Researcher: A lone cysteine sits in a loop just ahead of a helix at this site on our target, a DUF2249 domain-containing protein from Pseudomonadota.

The target sequence is: MKLRRILDVSQLEPCEPLERVLATLPTLQPGEYLQVLHRMEPHLLYPILTRTGYAWKTKSGQTTLIEIYIWRSDDHQAQLAVQTDAA

The starting binder, a nanobody, is: QVQLVESGGGLVQPGGSLRLSCAASGFTISNNHMTWVRQAPGKGPEWIAVILISGSTFRTDSTKGRFTISRDNAKNTLYLQMTSLKPEDTALYYCAKTDDYGPLGEYRGPGTQVTVSS

Computed backbone of the complex, before any changes:
């Protein structure tokens, strides 16, 4: 079972990254997390994640400047997977 | 030339309602994420709500659902419907054009004052 989904928004037009991330998050299955590859830190995203029931961890990326790991706040399996994969 | 002009503020008693307007020119509001932000005297700016290009809206918890953002694309105008106003809502309210990266917006208007007082 694959626990990680990757979404690369680093080359999208302004305003598209937020729309794409928010459209993808409801499709996460139990145990899955989303790894977002981004060119800049998307500060507007964070209050929206809090309001819609998602937790996140932002780190410097290897391929893109920013990587954001996002999972459902009540999904403990996904949280553990992120702790391992984003360490 | 990007311009945003807010209106609809004023003095209102606690429990009252106001509808703020933000008339935009020089750009199309439906092609941008649009926000409302407030700043009380001596405080930093506080994000209130956003409406995305898609039309989806999100708002801060601090207002407890009393404020609703909307837009009229034909009039190129953004709105904030405020209800059950409280003294702590007293602030300068402004709208802003933003993208994914700036939580408070890259262009803003001069704001409209809302004062909630007996």
């Amino acid at each position: 079972m694959k626990l990680r989904r990757i979404l690369d928004v680093s080359q999208l037009e302004p305003c598209e990254p937020l729309e794409r991330v928010l459209a993808t998050l409801p499709t996460l299955q139990p145990g899955e997390y989303l790894q977002v590859l981004h060119r800049m830190e998307p500060h507007l995203l964070y209050p929206i994640l809090t309001r819609t029931g998602y937790a996140w961890k932002t780190k410097s990326g290897q391929t893109t400047l920013i990587e954001i790991y996002i999972w459902r706040s009540d999904d403990h399996q996904a949280q553990l997977a992120v702790q391992t994969d984003a360490a | 030339q990007v311009q945003l002009v807010e209106s609809g503020g004023g003095l209102v008693q606690p429990g009252g309602s106001l509808r703020l307007s933000c008339a935009a020119s020089g750009f199309t509001i439906s092609n941008n994420h649009m926000t409302w932000v407030r700043q009380a005297p001596g405080k930093g700016p506080e994000w209130i709500a956003v409406i995305l290009i898609s039309g989806s809206t999100f708002r801060t918890d601090s207002t407890k659902g009393r404020f609703t953002i909307s837009r009229d694309n034909a009039k190129n105008t953004l709105y904030l419907q405020m209800t059950s106003l409280k003294p702590e809502d007293t602030a300068l309210y402004y709208c802003a054009k933003t993208d994914d990266y700036g939580p408070l917006g890259e262009y803003r208007g001069p704001g409209t004052q809302v004062t909630v007082s007996s």

How do they meet?

Modeller: All structures and outcomes here are computed, and none has been checked by experiment. Numbering runs sequentially along each chain, without an antibody scheme. The binder's His33 and Asp100 meet that cysteine, target Cys15. CDR2 lies against the target's helices, while CDR3 reaches target His38, Met40 and His43.

Researcher: With that nanobody as the parent sequence, is binding up, down or flat after Thr98→Phe/Asp99→Ser/Asp100→Pro?

Modeller: Far down, in the prediction. In CDR3, Thr98 and Asp99 only graze the target, but Asp100 hydrogen-bonds to the backbone of target Cys15 and Leu18. The mutant cannot be placed reliably. Losing those bonds may matter, though no swap is isolated.

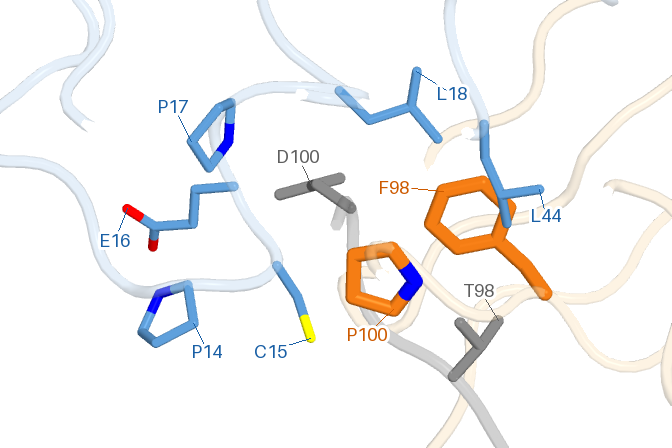
Binder swaps Asp100→Pro and Thr98→Phe, with old side chains gray, new ones orange, and target residues including Cys15, Leu18 and Leu44 blue. In every panel, a dashed line is a polar contact in that particular model; the text follows the consensus of the predictions, so the two can differ.

Researcher: Would Asn32→Leu in CDR1 strengthen the grip?

Modeller: No, predicted binding stays roughly where it is. Leucine rests against target Cys15, which asparagine only brushes, but the closer contact brings no clear benefit.

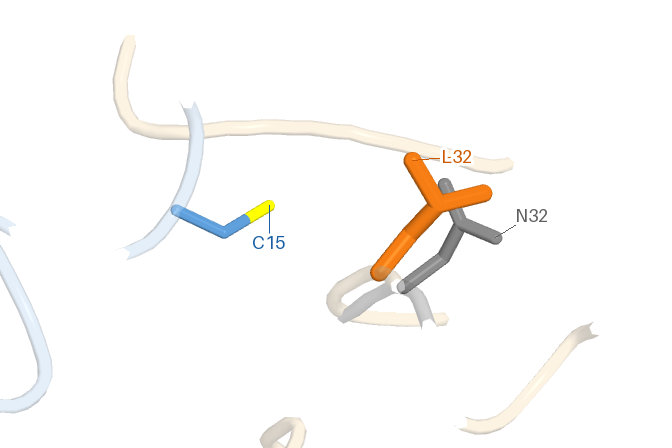
Binder swap Asn32→Leu beside target Cys15.

Researcher: Is Phe58→Tyr in CDR2 a favourable change?

Modeller: Neutral, as modelled. Either ring lies against target Leu22, Ile48 and Thr52, so the hydroxyl seems to add little. The parent sequence stands.

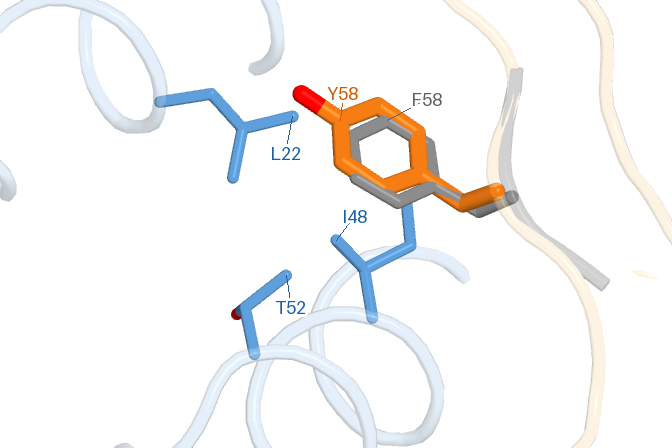
Binder swap Phe58→Tyr with target Leu22, Ile48 and Thr52.

Researcher: Up, down or flat after Asp100→Glu?

Modeller: Flat, by prediction, so aspartate stays. The longer acid keeps the backbone bond to target Leu18 and loses the one to Cys15. It gains contact and a backbone bond with target Leu44, which binder Trp47 now also touches. These changes may cancel out.

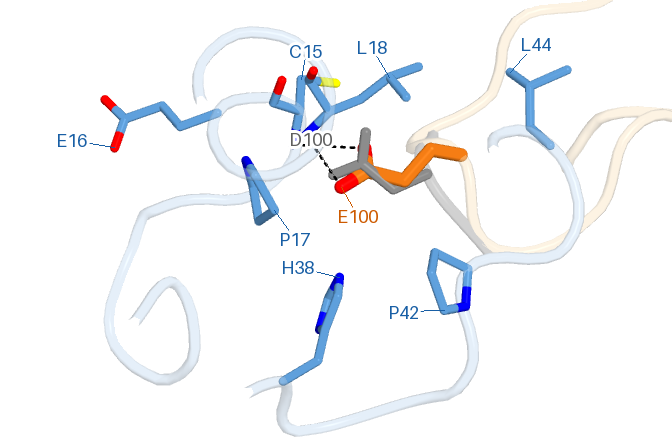
Binder swap Asp100→Glu near target Cys15, Pro17, Leu18 and Leu44.

Researcher: Would His33→Asp in CDR1 tighten the hold?

Modeller: No, the predicted hold is much weaker. Histidine touches target Cys15 and Glu19 and hydrogen-bonds to the cysteine's backbone. The mutant has no dependable pose, perhaps because aspartate repels that glutamate.

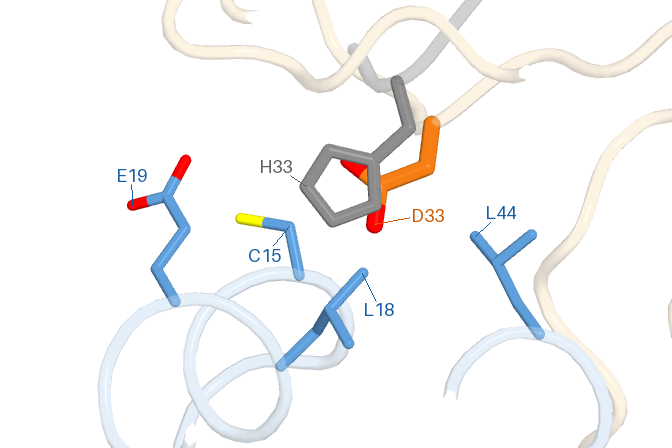
Binder swap His33→Asp near target Cys15 and Glu19.

Researcher: Could you say whether His33→Phe is favourable?

Modeller: Yes, it is predicted to be, and it enters the parent sequence. Phenylalanine gives up the hydrogen bond but reaches target Leu18 and Leu44 as well as Cys15 and Glu19. A nonpolar ring plausibly suits those leucines. Binder Asp100 also stops leaning on target Leu18 and gains a backbone bond with target His43.

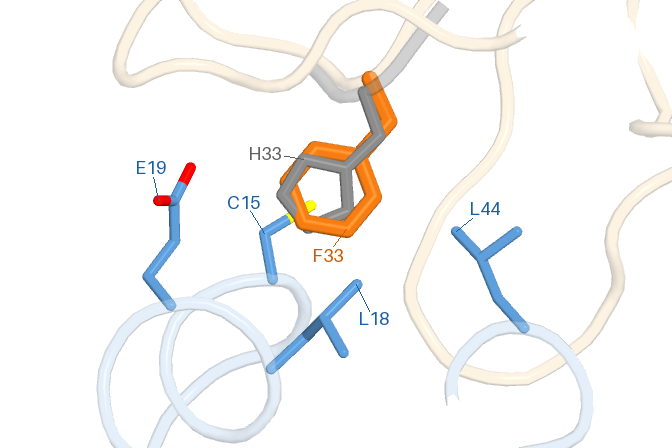
Binder swap His33→Phe among target Cys15, Leu18, Glu19 and Leu44.

Researcher: Is binding up, down or flat with Asp100→Val?

Modeller: Sharply down, as computed, with no trustworthy placement. Valine's side chain cannot accept the hydrogen bonds that aspartate takes from the backbone of target Cys15 and Leu18, and its branching may crowd the loop.

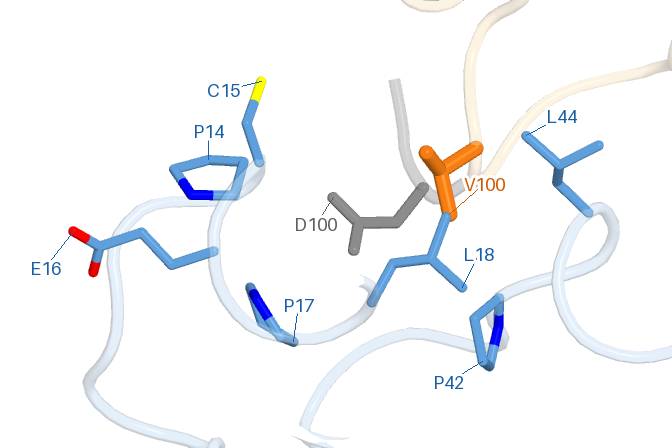
Binder swap Asp100→Val near target Cys15, Pro17 and Leu18.

Researcher: Would Asp100→Thr strengthen binding?

Modeller: No, it weakens the modelled grip. Threonine touches target Leu18 but makes none of aspartate's hydrogen bonds, and binder Tyr101 loses target His38. A hydroxyl seems a poor substitute for a carboxylate at the start of a helix, where backbone NH groups lie exposed.

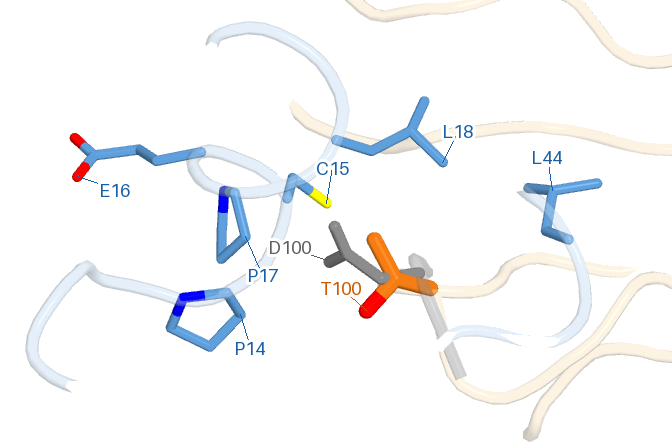
Binder swap Asp100→Thr beside target Cys15, Pro17 and Leu18.

Researcher: Is Phe33→Met favourable?

Modeller: No, the prediction is strongly unfavourable. The ring's fit against target Cys15, Leu18, Glu19 and Leu44 gives way to an uncertain pose. Methionine is nonpolar but flexible, which suggests that hydrophobicity alone is not enough.

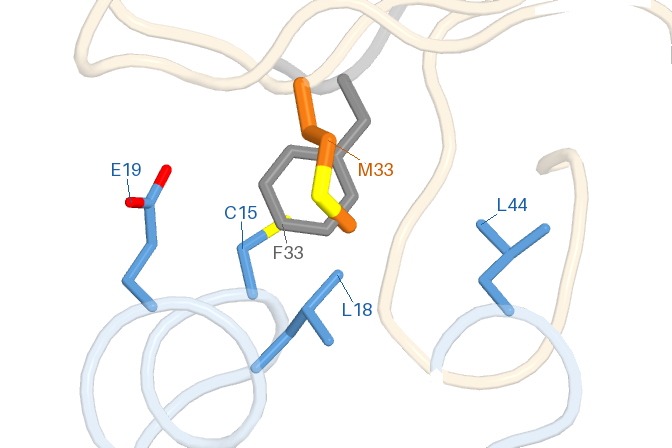
Binder swap Phe33→Met with target Cys15, Leu18, Glu19 and Leu44.

Researcher: Up, down or flat for Phe33→Trp/Arg59→Glu/Tyr101→Ser?

Modeller: Predicted binding is far down, and no reliable complex emerges. Glutamate would relieve the like-charge pairing of CDR2's Arg59 with target Arg51. However, tryptophan enlarges binder position 33, and serine removes the CDR3 ring lying on target His38 and Met40. Their effects cannot be separated here.

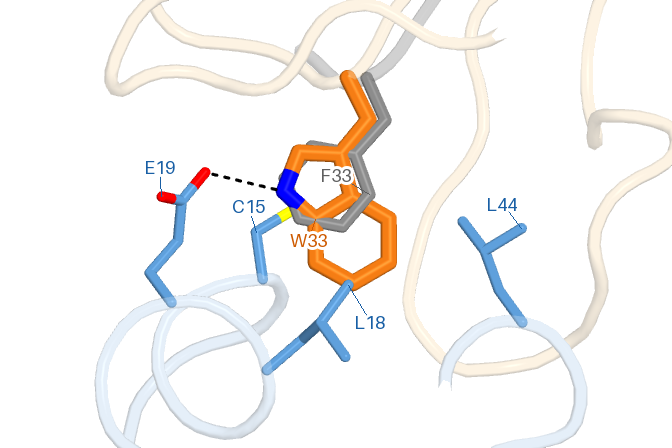
Binder swap Phe33→Trp near target Cys15, Leu18, Glu19 and Leu44.

Researcher: Would Phe33→Leu/Asp99→Glu/Tyr101→Phe improve the grip?

Modeller: No, the expected grip is far weaker, with the pose unresolved. These conservative-looking swaps remove the ring beside target Leu18, lengthen an acid that hardly meets the target, and delete a hydroxyl near target His38. None can be blamed alone.

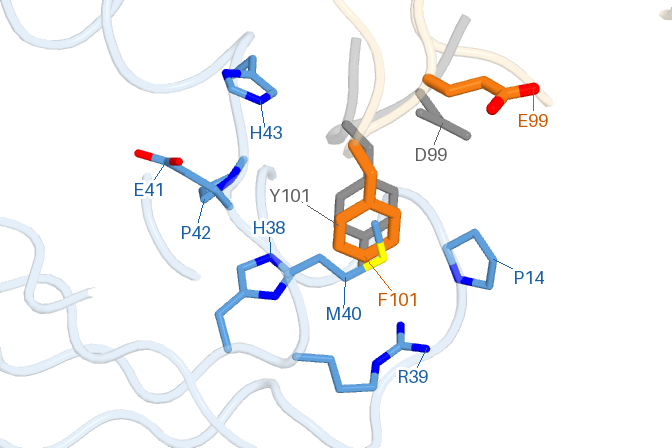
Binder swaps Tyr101→Phe and Asp99→Glu with target Pro14, His38 and Met40.

Researcher: Does Phe33→Ile favour binding?

Modeller: No, it is computed to be very unfavourable, and the binder finds no convincing position. A branched side chain probably cannot reproduce the flat ring's fit against target Cys15, Leu18 and Leu44.

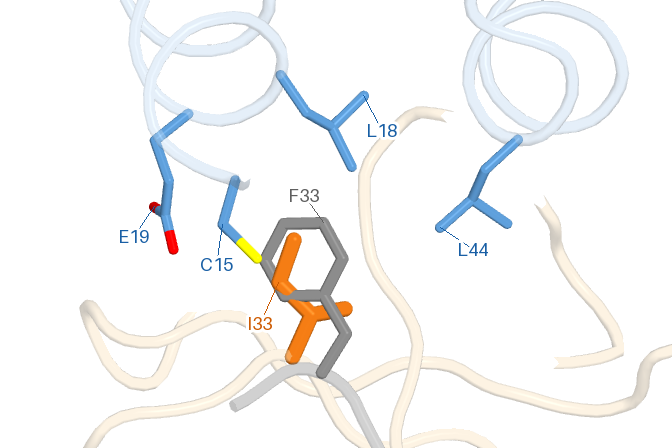
Binder swap Phe33→Ile among target Cys15, Leu18, Glu19 and Leu44.

Researcher: Up, down or flat after Tyr101→Pro?

Modeller: Down, in the prediction. Proline keeps tyrosine's contacts with target His38 and Met40 and adds Arg39 and Pro42. But neighbouring binder Asp100 loses its side-chain bond to target Cys15, its contact with Pro17 and its backbone bond with His43. Although new backbone bonds form, rigid proline may reshape CDR3 at a net cost.

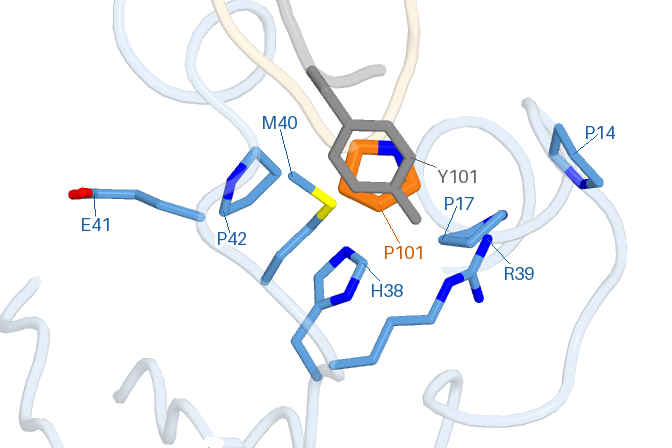
Binder swap Tyr101→Pro beside target His38, Arg39, Met40 and Pro42.

Researcher: Would Phe58→Tyr/Asp100→Gly/Gly102→Asn strengthen the hold?

Modeller: Yes, predicted binding strengthens, and all three swaps join the parent sequence. Tyr58 keeps the old ring's contacts, Gly100 retains only a backbone bond with target Leu44, and CDR3 position 102 has no steady contact before or after. Binder Tyr101 gains target Pro42 and binder Pro103 gains target Leu44, while binder Phe33 and Leu52 lose target Leu44 and Leu18, respectively. These contacts do not clearly explain the gain.

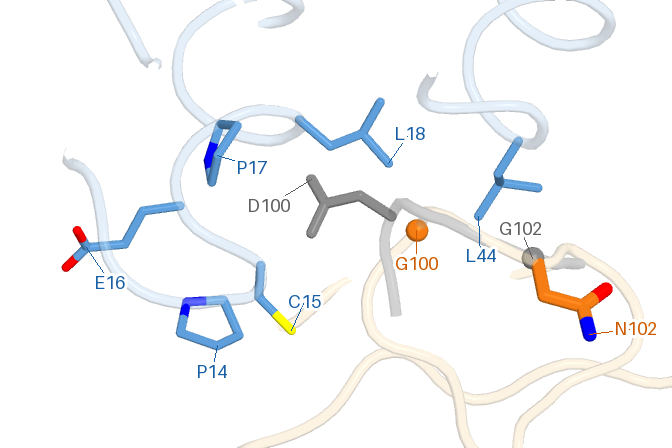
Binder swaps Asp100→Gly and Gly102→Asn with target Cys15, Leu18 and Leu44.

Researcher: Is Ser54→Tyr/Tyr101→Asn/Pro103→Gln a favourable combination?

Modeller: Neutral, by prediction, so it is not kept. In CDR2, Tyr54 trades serine's side-chain bond to target Glu19 for one to Glu16. In CDR3, Asn101 keeps target Met40 but loses His38 and Pro42, while Gln103 keeps target Leu44 and exchanges His43 for Pro47. Gains may offset losses.

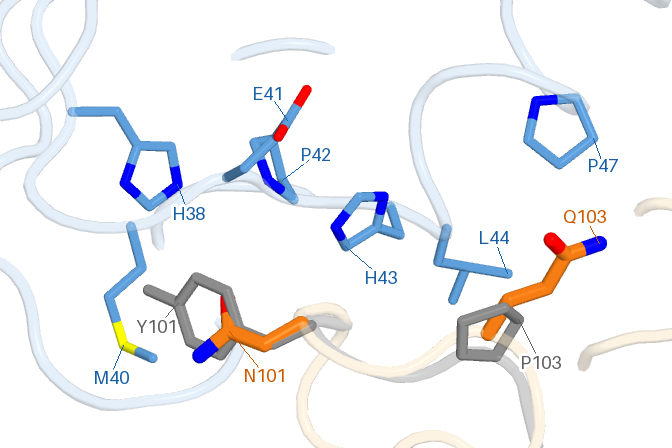
Binder swaps Tyr101→Asn and Pro103→Gln near target Met40, Leu44 and Pro47.

Researcher: Up, down or flat with Gly100→Asp?

Modeller: Up, as modelled, making this the parent sequence. Aspartate restores hydrogen bonds to the backbone of target Cys15, Leu18 and His43, and binder Phe33 and Leu52 regain their leucine contacts. The earlier triple mutant therefore seems to have improved despite its glycine.

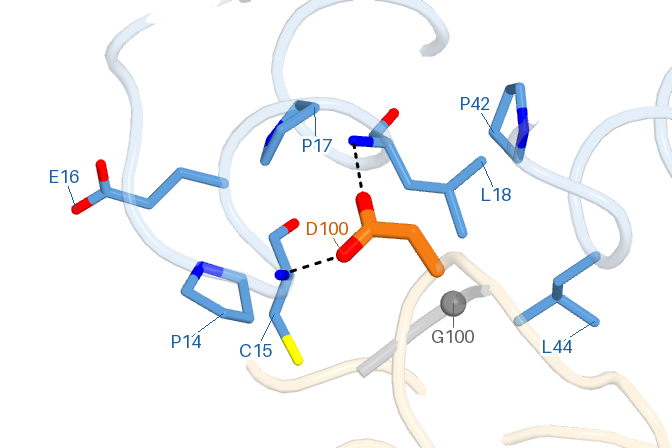
Binder swap Gly100→Asp beside target Cys15, Pro17, Leu18 and Leu44.

Researcher: Would Asp100→Trp strengthen the grip?

Modeller: No, it greatly weakens the predicted grip. Tryptophan reaches target Val21, His38 and Pro42 but forfeits the bonds to Cys15, Leu18 and His43, and binder Tyr101 loses target Pro42. The extra reach apparently cannot repay those losses.

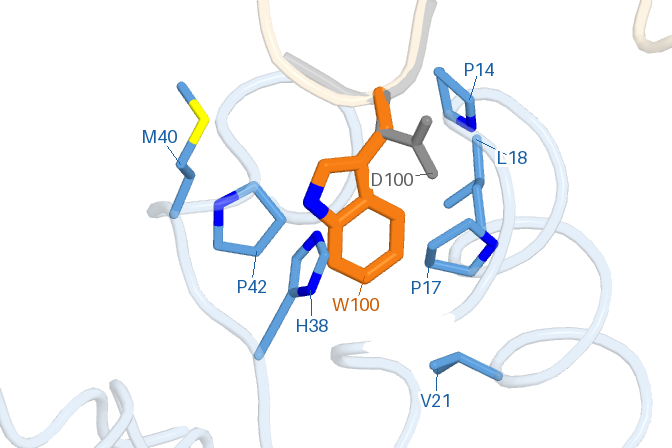
Binder swap Asp100→Trp among target Pro17, Leu18, Val21, His38 and Pro42.

Researcher: Is Phe33→Trp favourable on its own?

Modeller: No, it is predicted to be highly unfavourable, leaving no credible pose. The double ring may be too large for phenylalanine's space among target Cys15, Leu18, Glu19 and Leu44.

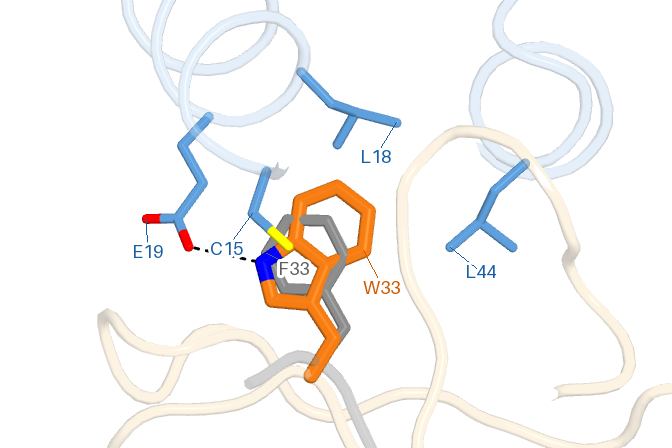
Binder swap Phe33→Trp with target Cys15, Leu18, Glu19 and Leu44.

Researcher: Which design comes out best overall?

Modeller: The one carrying His33→Phe/Phe58→Tyr/Gly102→Asn. It is predicted to bind far better than the start, with moderate confidence in its interface.

Its sequence is: QVQLVESGGGLVQPGGSLRLSCAASGFTISNNFMTWVRQAPGKGPEWIAVILISGSTYRTDSTKGRFTISRDNAKNTLYLQMTSLKPEDTALYYCAKTDDYNPLGEYRGPGTQVTVSS

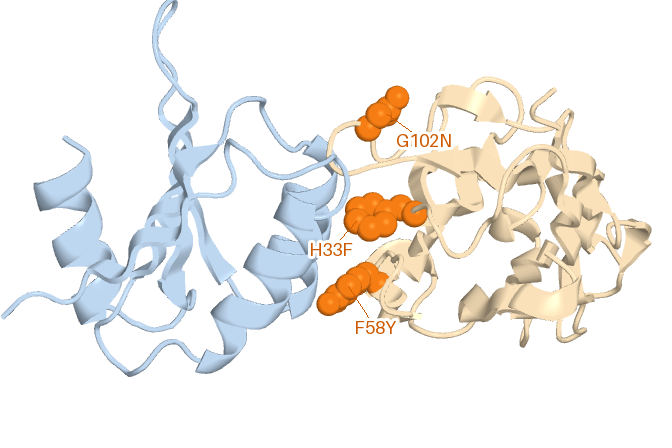
The whole final complex, with the target pale blue, the binder pale orange, and the changed binder side chains Phe33, Tyr58 and Asn102 as orange spheres.

Researcher: What does this target want from a binder?

Modeller: The predictions favour two binder anchors around target Cys15: phenylalanine at 33, reaching the nearby leucines, and aspartate at 100, bonding to exposed backbone. Glutamate at 100 looks tolerable, at least in the starting design.

Around those anchors, they favour phenylalanine or tyrosine at binder position 58 against target Leu22 and Ile48, and tyrosine over proline at binder position 101. The best design also keeps binder Ile53 and Ser54 hydrogen-bonded to target Glu19, and framework Asp61 in a salt bridge with target Arg51, though none of these is tested alone. Binder Asn102 appears helpful alongside Tyr58, without a contact to explain why.

The predictions argue against acidic, flexible, branched or oversized replacements at binder position 33, and against valine, threonine, tryptophan or glycine at 100. Touching more of the target is no gain in these models when it costs that aspartate its hydrogen bonds.